# Mutating a nanobody against a bacterial nucleotidyl transferase

The binder covers a largely helical surface, with adjoining loops, on a bacterial polymerase nucleotidyl transferase domain-containing protein. Hydrophobic side chains there lie among charged ones.

Target: MQPLFGLRTEELDIIRGILETAGPELERVAVFGSRAQGNYRPNSDLDLVLYGPLDEKSADRLWTLFQESPLPFSVDVKRYSAIVYLPLRQHIDQVAKPLFVHSAEGWVAEHDPDAAGAYHD

Starting nanobody: ELQLVESGGGLVQAGGSLTVSCAASGRLSDVYWAGWSRQAPGKERELVAVIISGVGIFYADTVKGRFTISRDNAKNTLYLQMNSLKPEDTAMYYCAALTRGRGGGIYWGQGTQVTVSG

Structure prediction before any mutation:
Amino acid sequence: MQPLFGLRTEELDIIRGILETAGPELERVAVFGSRAQGNYRPNSDLDLVLYGPLDEKSADRLWTLFQESPLPFSVDVKRYSAIVYLPLRQHIDQVAKPLFVHSAEGWVAEHDPDAAGAYHD
Amino acid sequence: ELQLVESGGGLVQAGGSLTVSCAASGRLSDVYWAGWSRQAPGKERELVAVIISGVGIFYADTVKGRFTISRDNAKNTLYLQMNSLKPEDTAMYYCAALTRGRGGGIYWGQGTQVTVSG
């Protein structure tokens, strides 16, 4: 059974916990890079784009928590609002796939319309 | 800030059992997750077991069925009971936890050495 973006259930929960440390300025998170495009290995980097009016300090803090975490791969984060080069922004708009959205109930995993139907552990 | 201190490591023969403990300076019931990782010389650190608050317990495939993670909230202590130990389980064992709330952090203990001989 293949987890979402090659992430095991416990890895998603570890990531969710880290996102819970952020304030309301972080509104949603998407995956880009190799994991969004389906061309990845289990130890491939996880490339995240962060949406919302969060500042660089907040993004740097999240990056630090990811580096300190027990995840078996590196996590890179990029603030969408900091991307001023239009071709890069357009590329991310084309390839990025949602991972989590912040709601009244906390961070909720986005449904991946490309996910095949088998139930996860 | 959360302080974590591991204990209970030592030398044990293959097939034997050992329990390592992680004492916390704060309430482990209030963390997002708490768990154990290990690192053998020359190898990458690997997650061994984790309790995810409100979700459940997860184990690495290499230890499933042999290791049991548990938490005693009254003592603020996390445990890893290791049975049927193999030489491949030899490593420094670290506990870690992510504290709840805006501005929460990840805290690691200093580690306790487990050595499995024979």

Numbering is sequential along each chain, and CDR1 to CDR3 are the nanobody's binding loops. All structures here are modelled, and all outcomes are computed from them rather than measured.

## Isoleucine in place of Arg102

Q: What does removing this CDR3 charge do?

A: The variant ranks higher and becomes the working design. Isoleucine keeps arginine's packing against target Gly23 but gives up its salt bridge to target Glu25. A compact hydrophobic group may suit this loop better than a long, flexible one.

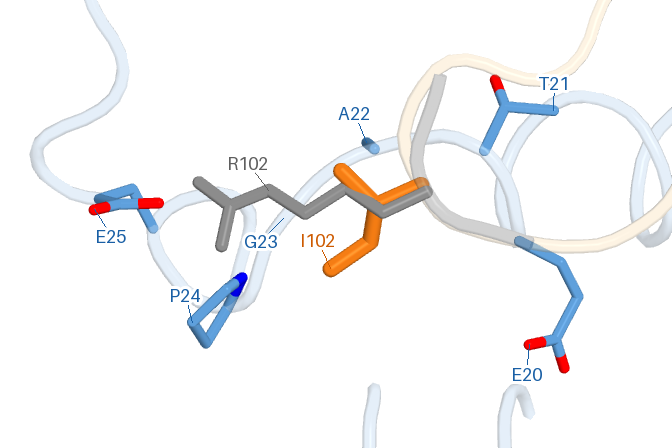
Isoleucine (orange) in place of Arg102 (gray), with target residues Glu20 to Glu25 (blue). Throughout, dashed lines are the polar contacts of just the one model drawn; the text follows the consensus of the predictions, so the two can differ.

## Glutamine in place of Trp33, methionine in place of Ile52, glutamine in place of Gly104

Q: How does mutating all three loops fare?

A: It ranks far lower. Trp33 lay against target Ile14 and Pro70, Ile52 against target Glu10 and Asp13. The binder now docks differently, with Gln33 and Met52 around target Leu88 and Gln104 hydrogen bonding to target Glu56, Val77 and Arg79. No single mutation can be blamed.

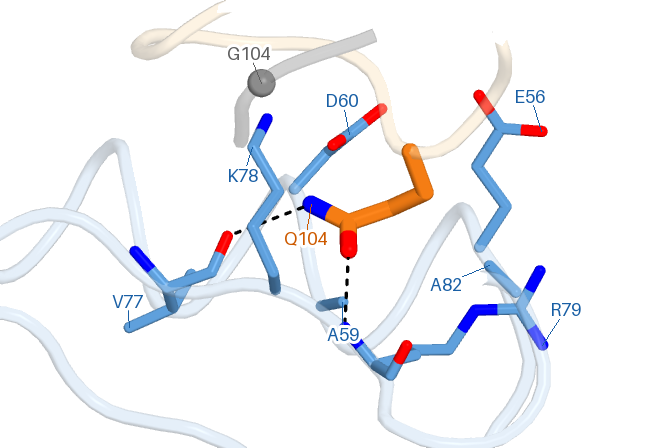
Glutamine in place of Gly104 near target Glu56, Val77 and Arg79, with the old binder laid onto the new pose.

## Histidine in place of Ile52

Q: Does a polar ring suit this CDR2 position?

A: It is computed to be strongly unfavorable. Isoleucine rested against target Glu10 and Asp13, whereas the histidine variant cannot be placed reliably. Shape may matter more here than polarity, despite the acidic neighbors.

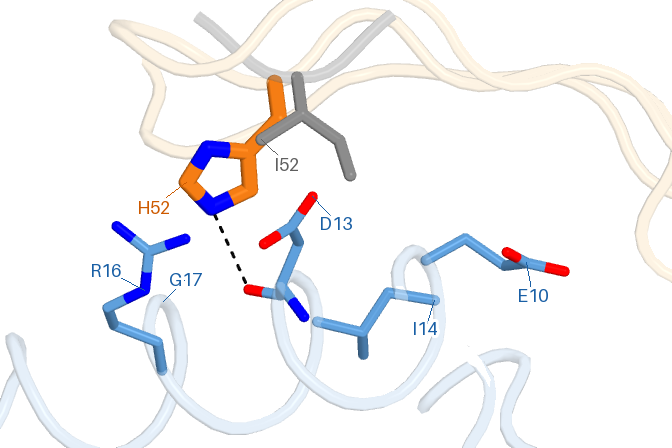
Histidine in place of Ile52, near target Glu10, Asp13 and Ile14.

## Tyrosine in place of Gly101, leucine in place of Ile102, alanine in place of Gly103

Q: What follows from changing three consecutive CDR3 residues?

A: The result is far inferior by the score. The pose changes and none of the three holds a contact, so Ile102's packing on target Gly23 and Gly103's backbone hydrogen bond to target Thr21 disappear. The glycines may allow a bend that larger residues resist.

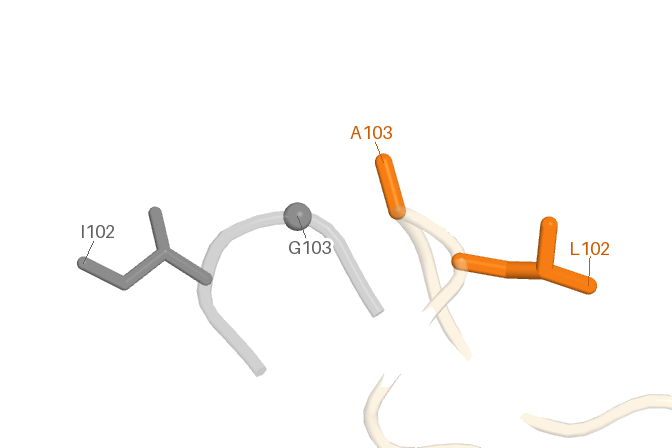
Leucine in place of Ile102 and alanine in place of Gly103, with the old binder laid onto the new pose.

## Valine in place of Leu98, asparagine in place of Ile102, tyrosine in place of Gly104

Q: How do these more scattered CDR3 mutations compare?

A: They rank far lower, and no dependable pose emerges. Leu98 had covered target Gly17 and Ile18, Ile102 had met target Gly23, and Gly104 had grazed target Thr21 and Leu65. Lost hydrophobic packing and crowding are both plausible causes.

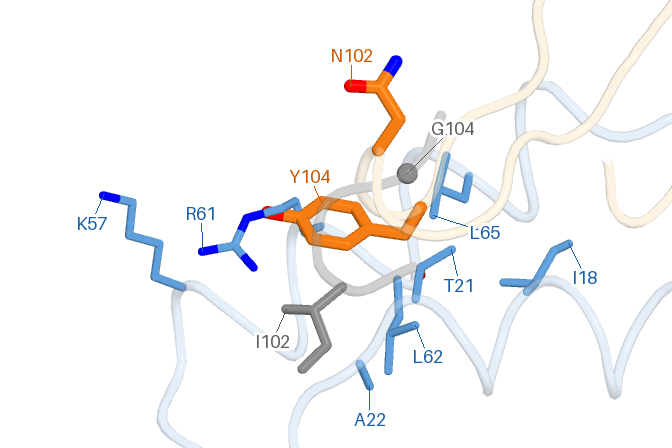
Asparagine in place of Ile102 and tyrosine in place of Gly104, laid onto the earlier pose near target Thr21, Arg61 and Leu65.

## Aspartate in place of Tyr59

Q: What does an acid do here in CDR2?

A: The ranking is essentially unchanged, and the mutation is not kept. Neither residue makes lasting contact with the target, which probably explains the tolerance.

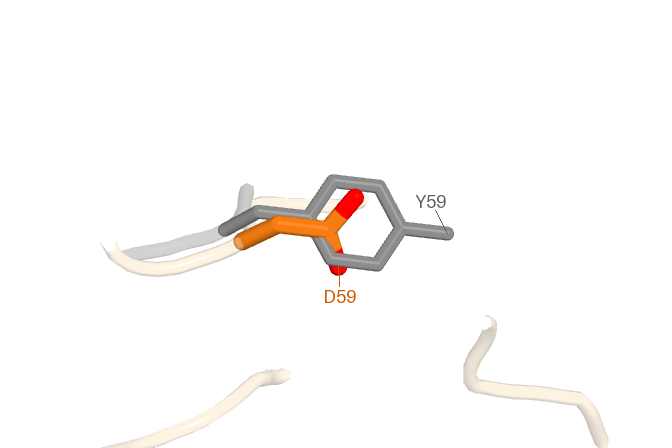
Aspartate in place of Tyr59, with no target residue close enough to draw.

## Proline in place of Tyr32, aspartate in place of Ile102, leucine in place of Ile106

Q: What happens when CDR1 and CDR3 change together?

A: The combination is computed to be very unfavorable, and its placement is uncertain. Previously Tyr32 lay over target Gly17 and Glu20, Ile102 on target Gly23, and Ile106 among target Ile18, Leu65, Glu68 and Ser69. Any of these fits could be disrupted.

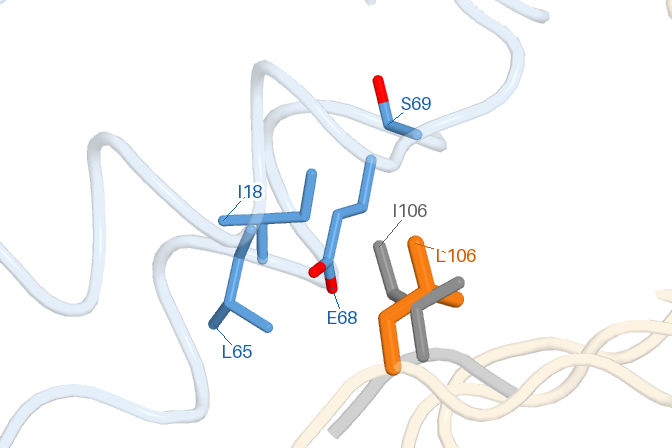
Leucine in place of Ile106, with target Ile18, Leu65, Glu68 and Ser69.

## Arginine in place of Tyr59, tyrosine in place of Gly103, valine in place of Ile106

Q: Where does this CDR2 and CDR3 variant rank?

A: Far lower. Arg59 stays off the target, and Tyr103 merely brushes target Arg61, where glycine had bonded to target Thr21. Val106 retains only target Glu68. Ile52 and Ile102 also lose packing, suggesting a wider loosening.

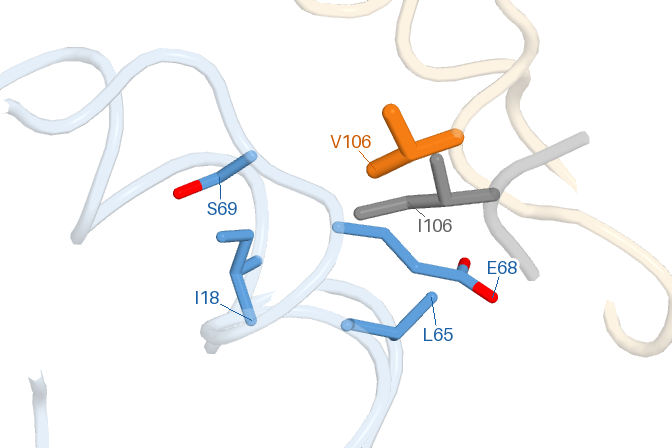
Valine in place of Ile106, with target Ile18, Leu65, Glu68 and Ser69.

## Valine in place of Thr99, asparagine in place of Gly101, threonine in place of Gly104

Q: How does CDR3 respond to this set?

A: By the score, it is greatly inferior. The old residues lightly touched the surface around target Thr21, and the new ones hold no contact. The pose shifts, separating Ile102 from target Gly23 and Gly103 from target Thr21. Residues with little contact may still shape the loop.

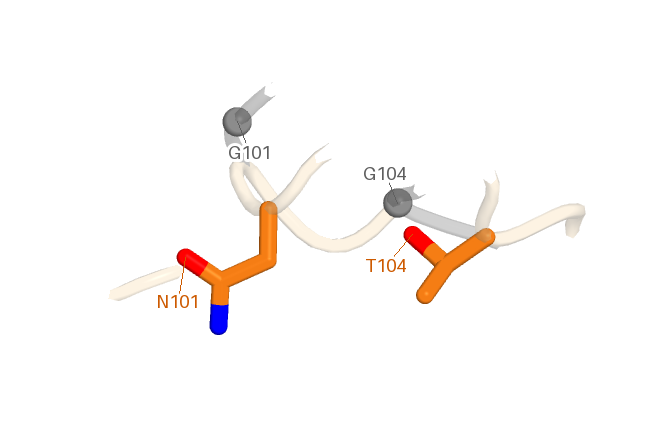
Threonine in place of Gly104 and asparagine in place of Gly101, with the old binder laid onto the new pose.

## Methionine in place of Ala34, threonine in place of Ile57, proline in place of Ile102

Q: What comes of these mutations, one per loop?

A: The variant ranks far lower. Binder positions 34 and 57 lack steady contacts before and after, and proline still meets target Gly23. Tyr32 loses target Glu20, but the contacts hardly explain so large a drop.

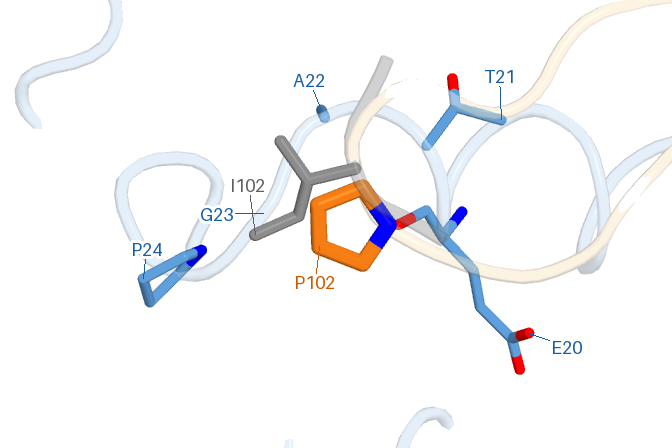
Proline in place of Ile102, beside target residues Glu20 to Pro24.

## Valine in place of Ile106

Q: What does this CDR3 mutation do alone?

A: It is computed to be strongly unfavorable. Valine, one carbon smaller, keeps target Leu65 and Glu68 but no longer reaches target Ile18 or Ser69. Isoleucine's full length seems needed to fill this space.

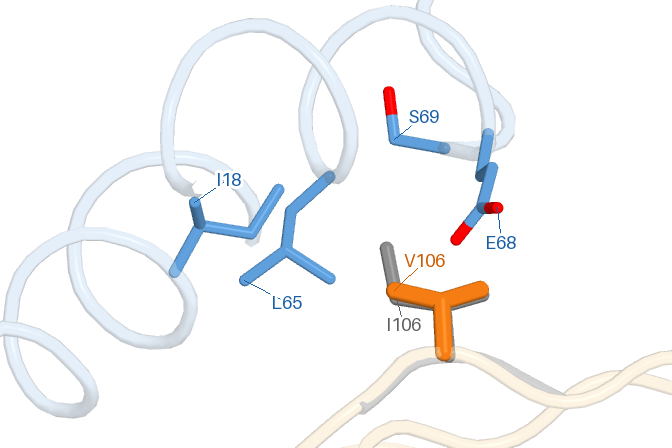
Valine in place of Ile106, among target Ile18, Leu65, Glu68 and Ser69.

## Methionine in place of Ala34, tyrosine in place of Phe58, arginine in place of Gly105

Q: How does a larger residue in each loop fare?

A: It is superior by the score, and all three mutations join the working design. Tyr58 preserves the ring's packing on target Thr9 and Glu10 and adds a hydrogen bond to target Asp13. Met34 has no steady contact, Arg105 only skims target Arg61 and Leu65, and Ile52 loses target Glu10. The new bond is a plausible cause, but no variant isolates it.

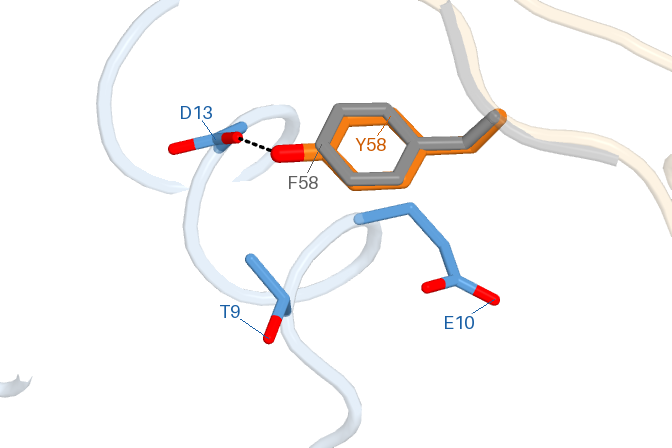
Tyrosine in place of Phe58, with target Thr9, Glu10 and Asp13.

## Arginine in place of Tyr58, aspartate in place of Gly101, lysine in place of Gly104

Q: What do added charges in CDR2 and CDR3 bring?

A: They rank lower than the new working design. Arg58 turns the hydrogen bond with target Asp13 into a salt bridge, while Asp101 holds no contact. Lys104 meets target Thr21 but lacks glycine's backbone bond to target Arg61, and Ile102 leaves target Ala22 and Gly23. The CDR3 losses may outweigh any electrostatic gain.

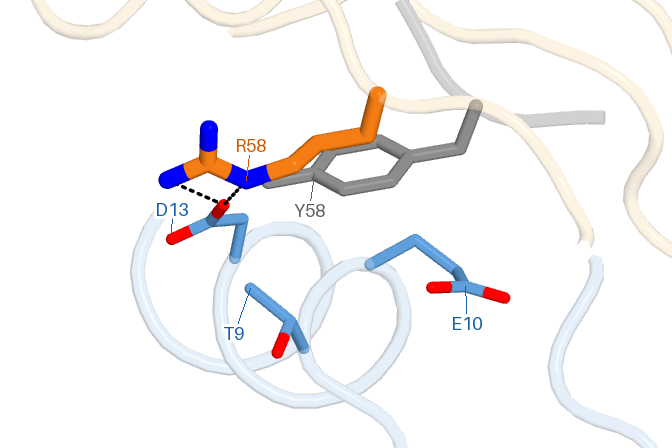
Arginine in place of Tyr58, with target Thr9, Glu10 and Asp13.

## Phenylalanine in place of Trp33

Q: How does a smaller aromatic ring compare in CDR1?

A: It is inferior by the score. Phenylalanine still lies against target Ile14 and Pro70 but lacks the ring NH with which tryptophan can bond to the Ile14 backbone. New contacts from binder Tyr32 and Arg45 apparently do not compensate.

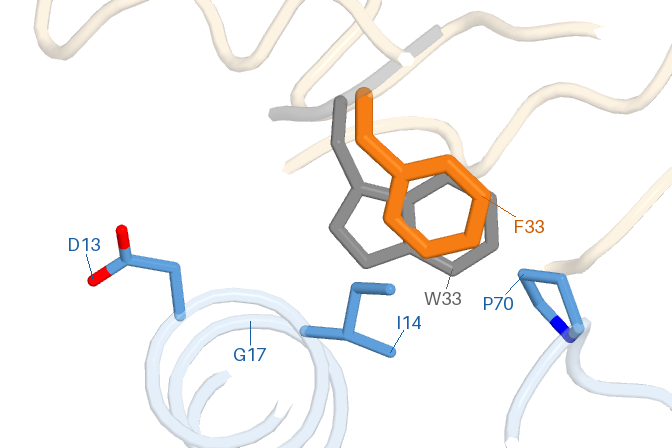
Phenylalanine in place of Trp33, near target Ile14 and Pro70.

## Tyrosine in place of Ile106

Q: Does an aromatic residue suit this CDR3 position?

A: The variant ranks far lower and finds no reliable pose. Tyrosine is probably too bulky for the space isoleucine occupies between target Ile18, Leu65, Glu68 and Ser69.

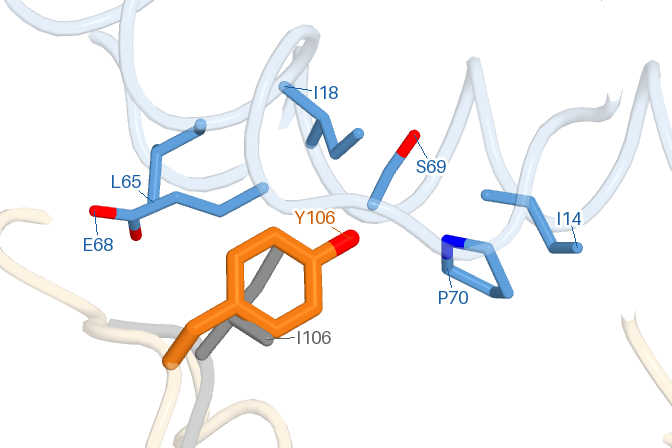
Tyrosine in place of Ile106, near target Ile18, Leu65, Glu68 and Ser69.

## Tyrosine in place of Gly104

Q: What does this CDR3 mutation do by itself?

A: It is computed to be highly unfavorable, leaving the pose unresolved. Glycine's backbone had bonded to target Arg61, and a large ring may prevent that close approach.

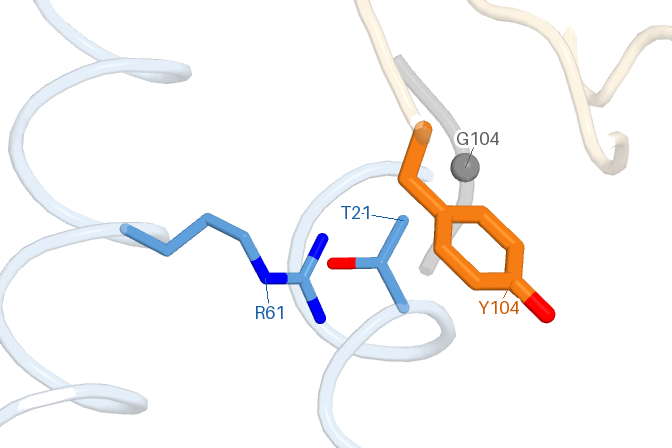
Tyrosine in place of Gly104, near target Thr21 and Arg61.

## What this target wants from a binder

The best design carries methionine in place of Ala34, tyrosine in place of Phe58, isoleucine in place of Arg102 and arginine in place of Gly105. It ranks far higher than the start, with a confidently predicted interface.

Best design: ELQLVESGGGLVQAGGSLTVSCAASGRLSDVYWMGWSRQAPGKERELVAVIISGVGIYYADTVKGRFTISRDNAKNTLYLQMNSLKPEDTAMYYCAALTRGIGGRIYWGQGTQVTVSG

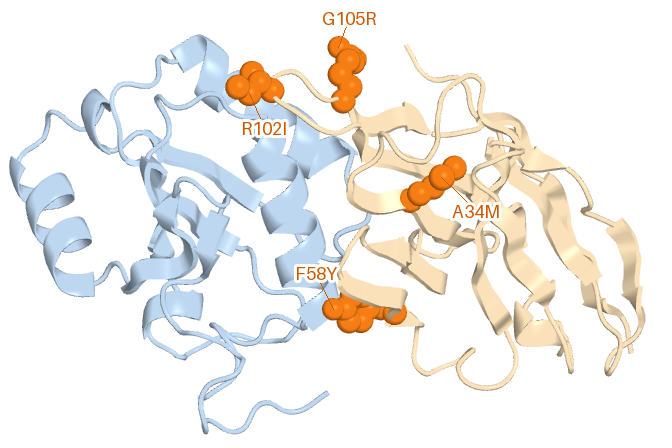
The whole complex, with the target pale blue, the binder pale orange and the mutated side chains as orange spheres.

The predictions favor a hydrophobic center, with binder Trp33 on target Ile14 and Pro70, and binder Leu98 and Ile106 around target Ile18. Binder position 33 does better with tryptophan, which also hydrogen bonds, and position 106 prefers isoleucine to valine or tyrosine.

Around that center, they favor isoleucine at binder positions 52 and 102 and, less certainly, tyrosine at 58 to reach target Asp13. Binder Gly103 and Gly104 supply backbone bonds to target Thr21 and Arg61, and every variant replacing either ranks lower, although only Gly104 is tested alone. The predictions argue against adding bulk there, or giving up close packing to gain a salt bridge.